Side-chain requirements of a nanobody interface with SdhE

The site examined here on SdhE, an FAD assembly factor from Alphaproteobacteria, posed a problem of mixed chemistry. Its leucines and methionines lay among arginines and acidic residues, so a binder had to cover nonpolar surface without stranding nearby charges. All structures and binding outcomes described here were computational predictions, and none was measured in an assay.

The target sequence was: MSSLKETPEARRKRLLWRASHRGMREMDLLLGGFARTHLDRLTGSELDELEAIIGLPDRELMGWILGDHPVPQLQATATLKALLSFRP

The starting nanobody sequence was: EVQLVESGGGLVQAGGSLGLSCSASGLTVSDSIMGWYRQAPGKQREFVARIFLEGRTHYADTVKGRFTISRDNAKNTVYLQMNSLKPEDTAVYYCSSLDLNLVRYWGQGTLVTVSS

Structure prediction before any mutation:
């Protein structure tokens, strides 16, 4: 389905909102904090990576953040590695 | 400084129940992500259950419906109620805390043995 193109500014606002409103305080603080800190510096490909991360289920993301299991190599993008290293 | 002390492990027959406790000092259990992990001989440590700051819980698929994590903030203690135990639940069970700065602490572990 075709839709109107989102401006880069609108995309960044949408991603920040989604990262900060997960319905879990811990995820809002960790993922939202990462997005708030880094979004302005991310390039187009890094923004694509962040959007993919934001689209993952909270259970999977929390497992990686909490260190329950390693990230599969195919999913271990530079943006995800930066998120996992982020300290609020 | 931070100490997590597990208790309640022991020998139990399959189908039975056992309750574990984790007493914390040097931290407040409602300010950390608290959890239980287990390690069977020759296997890697695996996630069992966790309780988040506002009380939401997550469980490993292998224990869901049988185990319950809970917290008593007044006693600064976390519990794991284990029901319908199976021999494959035999492991050393570890209490864990993780604060929002991602600093993690572990207890010494308590052995649970489930006989058939």
């Amino acid at each position: 389905m075709s839709s109107l193109k989102e401006t880069p500014e609108a995309r960044r606002k949408r991603l920040l909102w989604r990262a900060s409103h997960r319905g879990m305080r811990e995820m809002d603080l960790l993922l939202g904090g990462f997005a708030r800190t880094h979004l302005d510096r991310l390039t187009g490909s890094e923004l694509d990576e962040l959007e993919a991360i934001i689209g993952l289920p909270d259970r999977e993301l929390m497992g990686w953040i909490l260190g329950d299991h390693p990230v599969p190599q195919l999913q271990a993008t530079a943006t995800l590695k930066a998120l996992l290293s982020f300290r609020p | 400084e931070v100490q997590l002390v597990e208790s309640g492990g022991g020998l139990v027959q399959a189908g039975g129940s056992l309750g574990l406790s984790c007493s914390a000092s040097g931290l407040t259990v409602s300010d950390s992500i608290m959890g239980w992990y287990r390690q069977a001989p020759g296997k890697q440590r695996e996630f069992v259950a966790r309780i988040f700051l506002e009380g939401r819980t997550h469980y490993a698929d292998t224990v869901k419906g049988r185990f319950t994590i809970s917290r008593d903030n007044a006693k600064n203690t976390v519990y794991l109620q284990m029901n319908s135990l199976k021999p494959e639940d035999t492991a050393v069970y570890y209490c864990s805390s993780l604060d929002l700065n991602l600093v993690r602490y572990w207890g010494q572990g308590t052995l649970v043995t489930v006989s058939s």

Residues were numbered sequentially along each chain, rather than by an antibody convention. Each design was made from, and compared with, the working design, meaning the best obtained up to that point.

When R50M was applied to the binder, predicted binding fell sharply. In CDR2, R50 had lain against target L66 and formed a salt bridge with target D68, whereas the methionine variant could not be placed reliably on the target. Methionine retains a long nonpolar chain but has no charge, which suggested that pairing with D68 was important.

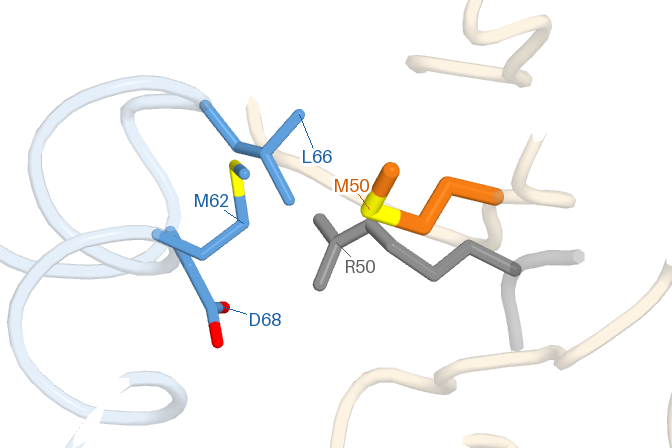
R50M near target M62, L66 and D68, with the old side chain in gray, the new one in orange and target residues in blue. The close-ups each come from a single predicted structure, whose polar contacts are dashed; the text follows the consensus of the predictions, so the two can differ.

For L98F, in CDR3, predicted binding was higher. Both side chains rested on target L66, but with phenylalanine present, binder I33 also reached L66 and binder L102 reached target L30. The larger ring may have consolidated the nonpolar cluster around it. L98F entered the working design.

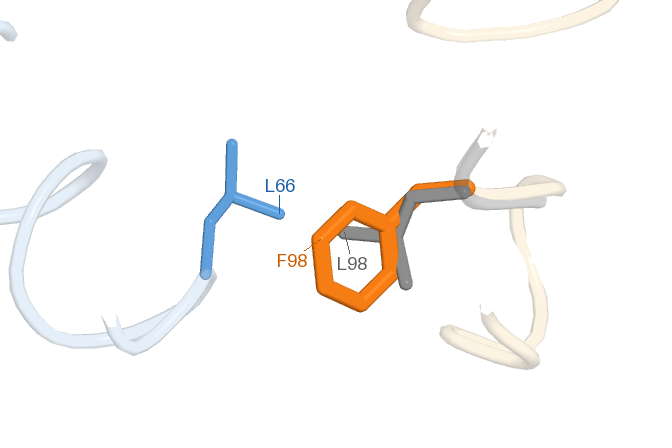
L98F beside target L66.

The modelled complex suggested that I33V, in CDR1, loosened binding. Isoleucine had touched target E26 and L66, while valine, one carbon smaller, retained only E26. The extra reach towards L66 probably mattered, and isoleucine was kept.

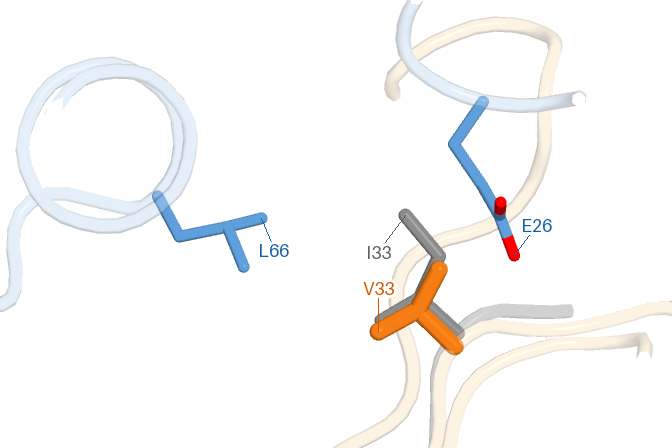
I33V with target E26 and L66.

With H58L in CDR2 and N101D in CDR3, predicted affinity decreased. Leucine lay against target R59 as histidine had. Binder N101 had only grazed target R87 and P88, and aspartate grazed R87 without forming a salt bridge. Binder I33 also lost target L66, but the decline could not be assigned to either substitution.

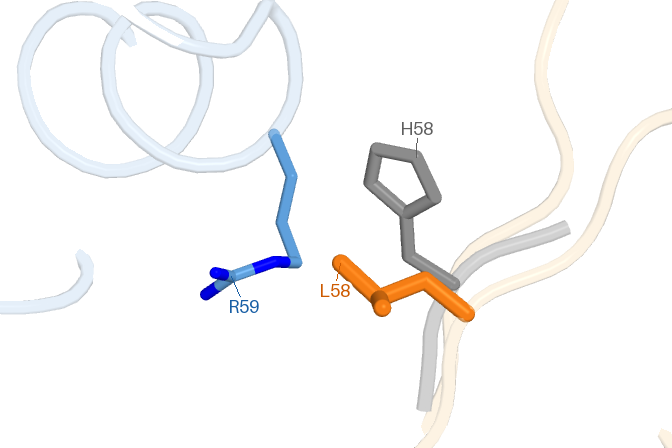
H58L beside target R59.

The computed consequence of R56Y in CDR2 with L100Y in CDR3 was greatly weakened binding. Binder R56 had contacted target M24, and binder L100 target L29, but the double variant yielded no dependable complex. Either bulky phenol might have been hard to accommodate, and the pair was discarded.

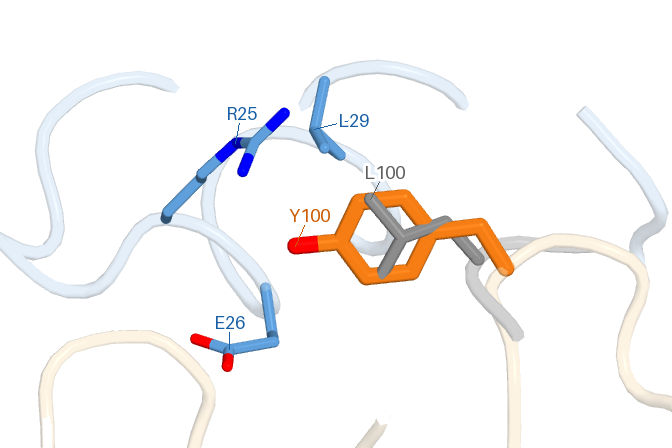
L100Y near target R25, E26 and L29.

Checked in silico, H58Y left binding about the same. Tyrosine rested against target R59 just as histidine had, so one aromatic ring seemed to serve as well as the other here. The working design retained histidine.

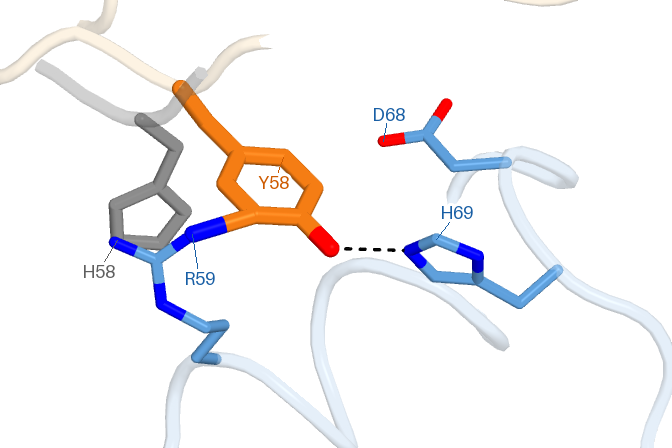
H58Y with target R59, D68 and H69.

When I33F and R56K were applied together, predicted binding went down. Phenylalanine kept target E26 but exchanged L66 for L30, lysine failed to hold arginine's contact with target M24, and binder L100 lost target L29. As with valine, a weaker prediction accompanied the loss of L66 from position 33, although here the second substitution confounded the comparison.

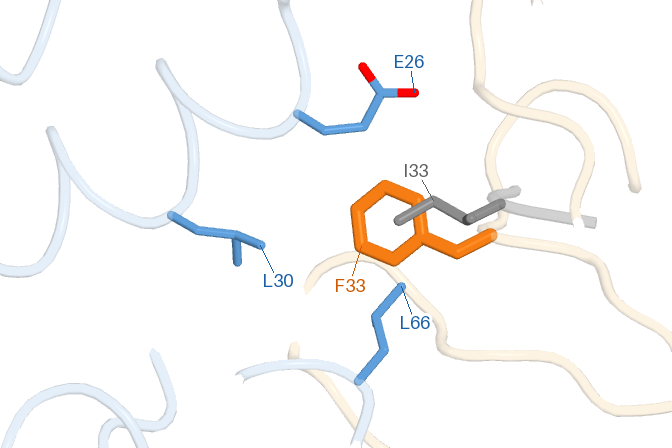
I33F among target E26, L30 and L66.

For R56H, predicted binding was essentially steady. Arginine had lain against target M24, whereas histidine only brushed G23 and M24. The arginine's contact therefore appeared to contribute little, but histidine offered no advantage and was not adopted.

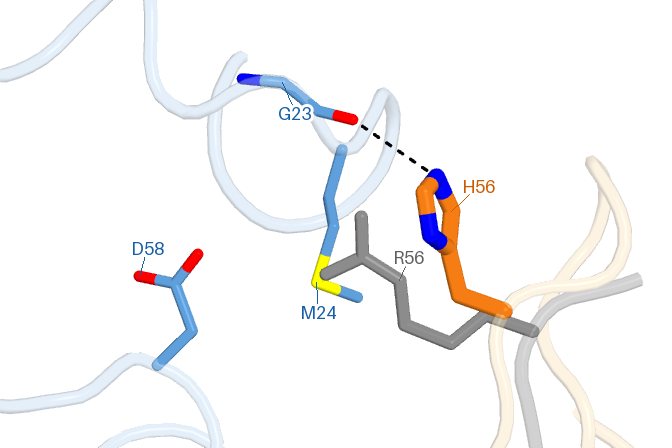
R56H near target G23, M24 and D58.

The model suggested that S32N in CDR1, with H58Y and Y59D in CDR2, tightened binding. Neither serine nor asparagine at position 32 engaged the target consistently, and Y58 preserved the contact with target R59. Binder D59 gained a backbone hydrogen bond to that arginine, which the former tyrosine had not engaged. This bond, perhaps helped by the nearby negative charge, was a plausible cause, since H58Y alone had been neutral, but it was not isolated. All three substitutions were carried forward.

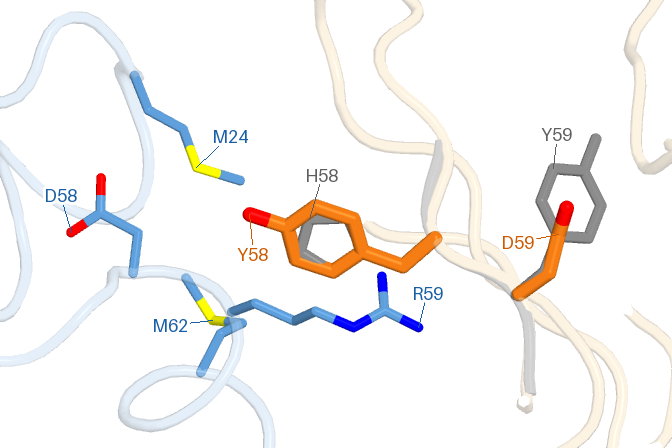
H58Y and Y59D near target M24, D58, R59 and M62.

With L53E and Y58F in CDR2 and L100N in CDR3, predicted affinity decreased steeply, and no trustworthy binding arrangement emerged. Binder L53 had lain against target R25 and E26, with a backbone hydrogen bond to E26, while Y58 had contacted target R59 and L100 had covered target E26 and L29. A new carboxylate beside E26 and a polar amide beside L29 were both plausible liabilities, although neither could be singled out.

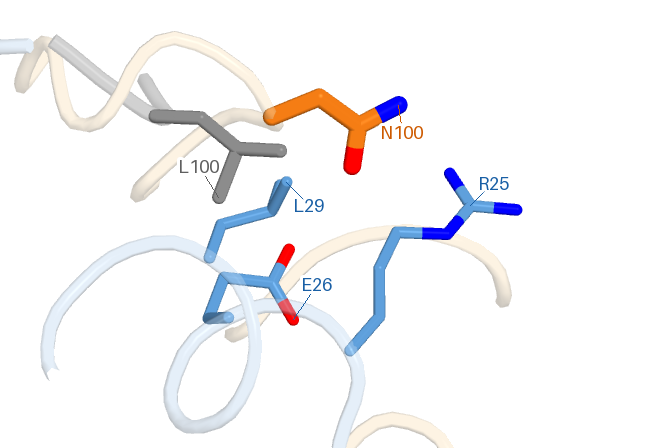
L100N near target R25, E26 and L29.

The predicted consequence of T57I, in CDR2, was strengthened binding. Neither threonine nor isoleucine made lasting contact with the target, so the contacts did not explain the gain. An effect on the binder's own conformation was possible. I57 joined the working design.

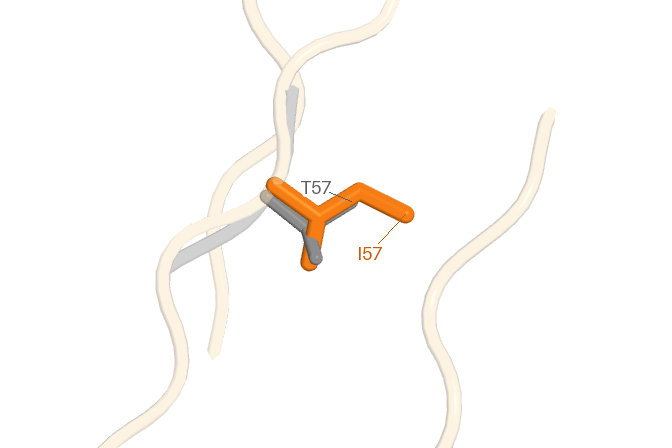
T57I, with no target residue close enough to be drawn.

Evaluated in silico, Y58L with D59S bound far less well. Tyrosine had by then spanned target M24 and R59, but leucine reached only R59, and serine lost the backbone hydrogen bond to it. Binder R56 also lost target M24 and its hydrogen bond to the backbone of target G23. This edge of CDR2 appeared to have loosened as a whole, and the pair was rejected.

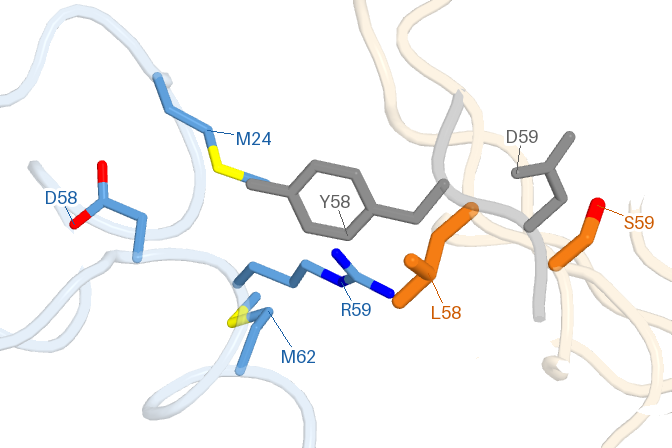
Y58L and D59S near target M24, D58, R59 and M62.

When L100F was applied, predicted binding went down. Phenylalanine contacted target L29 just as leucine had, so no lost partner accounted for the result. Together with the earlier combinations containing tyrosine or asparagine here, it suggested that a compact aliphatic side chain suited this position, and leucine stayed.

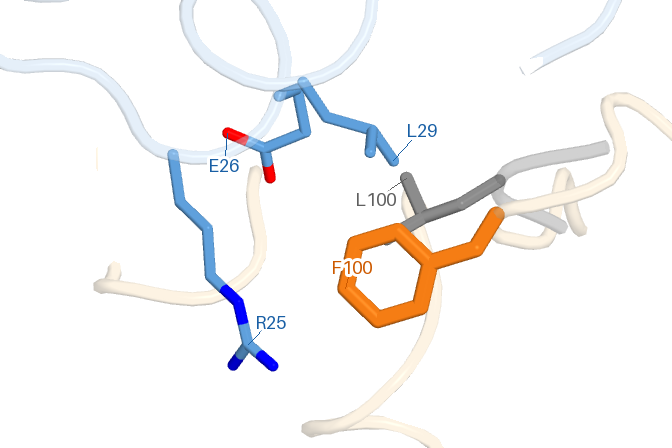
L100F near target R25, E26 and L29.

For Y58W in CDR2 with L102F in CDR3, predicted binding was higher. Tryptophan kept target M24 and R59 and added M62. Phenylalanine kept target L30 and I65, gave up R87, and extended to L83, F86 and P88. Elsewhere, binder I33 gained target M62 and binder F98 gained target L30 and I65, while binder R56 lost target G23 and M24. Broader burial of nonpolar surface probably explained the improvement, although the credit could not be divided. Both substitutions entered the working design.

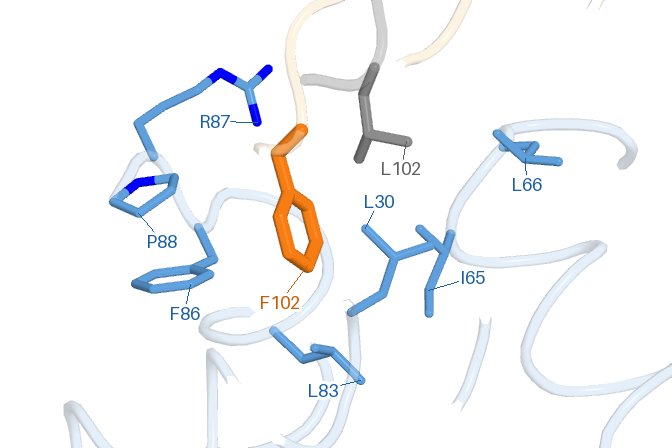
L102F among target L30, I65, L66, L83, F86, R87 and P88.

The modelled complex suggested that F52Y, in CDR2, loosened binding severely. The ring still met target M24, E26 and M62, but binder I33 lost target M62, binder F98 lost target I65, and binder L100 lost target L30. The added hydroxyl may have been crowded or buried without a partner, disturbing the fit of neighbouring loops. Phenylalanine was retained.

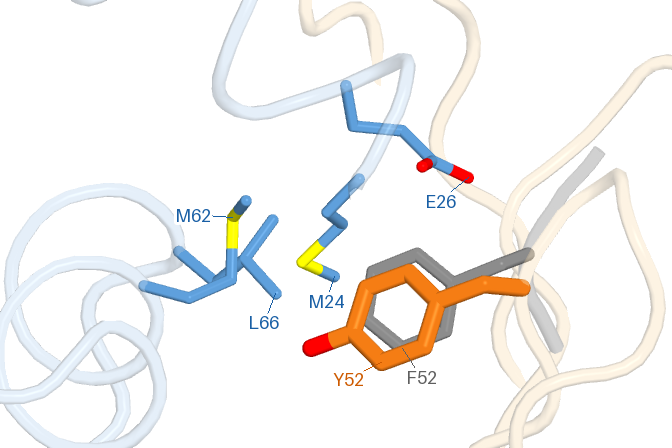
F52Y among target M24, E26, M62 and L66.

With W58D and F102G, predicted affinity decreased greatly. Aspartate formed a salt bridge with target R59 but abandoned M24 and M62. Glycine, lacking a side chain, left the patch formed by target L30, I65, L83, F86 and P88, and merely skimmed R87. Binder I33 and L100 also lost target M62 and L30, respectively. The new ion pair evidently could not offset the removal of both rings.

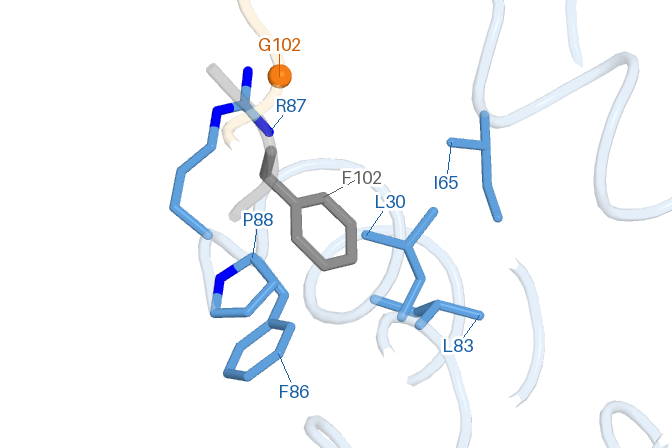
F102G near target L30, I65, L83, F86, R87 and P88.

The computed consequence of E54A, in CDR2, was roughly preserved binding. Glutamate had formed a salt bridge with target R25, whereas alanine made only glancing contact with target E26. That bridge seemed dispensable, perhaps because water competed for both charges. The working design kept glutamate.

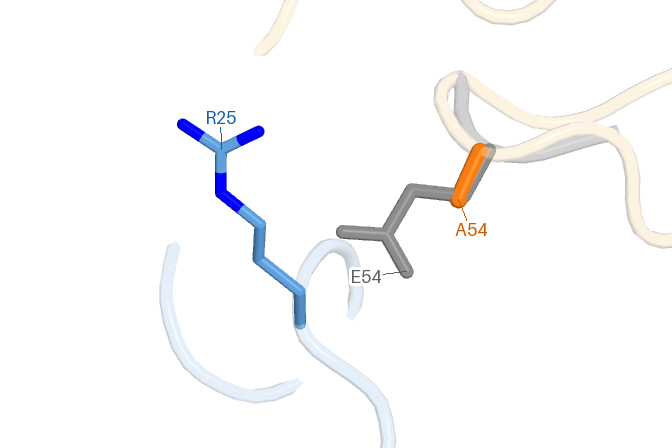
E54A beside target R25.

The best design overall carried S32N, T57I, H58W, Y59D, L98F and L102F. It had a confidently modelled interface and was predicted to bind far better than the starting nanobody.

Its sequence was: EVQLVESGGGLVQAGGSLGLSCSASGLTVSDNIMGWYRQAPGKQREFVARIFLEGRIWDADTVKGRFTISRDNAKNTVYLQMNSLKPEDTAVYYCSSFDLNFVRYWGQGTLVTVSS

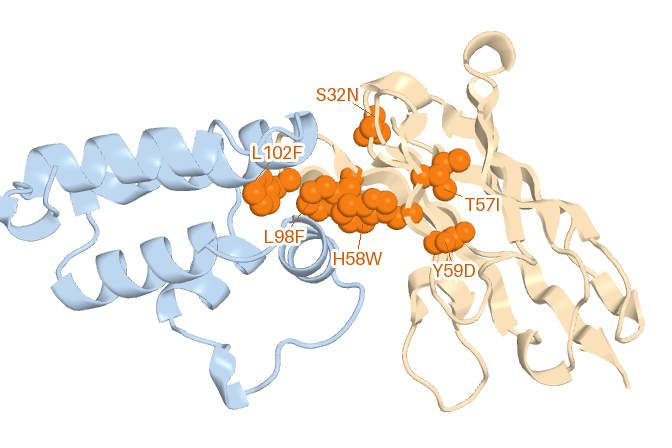
The final complex, with the target in pale blue, the binder in pale orange and side chains differing from the start as orange spheres.

Taken together, the predictions favoured broad nonpolar coverage of SdhE, supported by selected polar contacts. Binder F98 covered target L30, I65 and L66, and F102 extended that cluster to target L83, F86 and P88. Binder F52 and W58 covered target M24 and M62. Of these rings, only those at 52 and 98 were tested through single substitutions. Between them, aliphatic residues were preferred, with isoleucine at binder position 33 reaching target L66 and leucine at 100 lying against target L29. The apparent polar anchor was binder R50, paired with target D68, which framework residues Y37 and F47 also contacted. The backbone hydrogen bonds from binder L53 to target E26 and from binder D59 to target R59 were features to preserve, although neither was tested alone. Isoleucine at binder position 57 was favoured without touching the target, while positions 54 and 56 tolerated some change.

The predictions argued against removing the charge at binder position 50, adding a hydroxyl at 52, shortening 33 or placing a ring at 100. They also disfavoured stripping the rings from 58 and 102 together, even when a salt bridge was gained in exchange.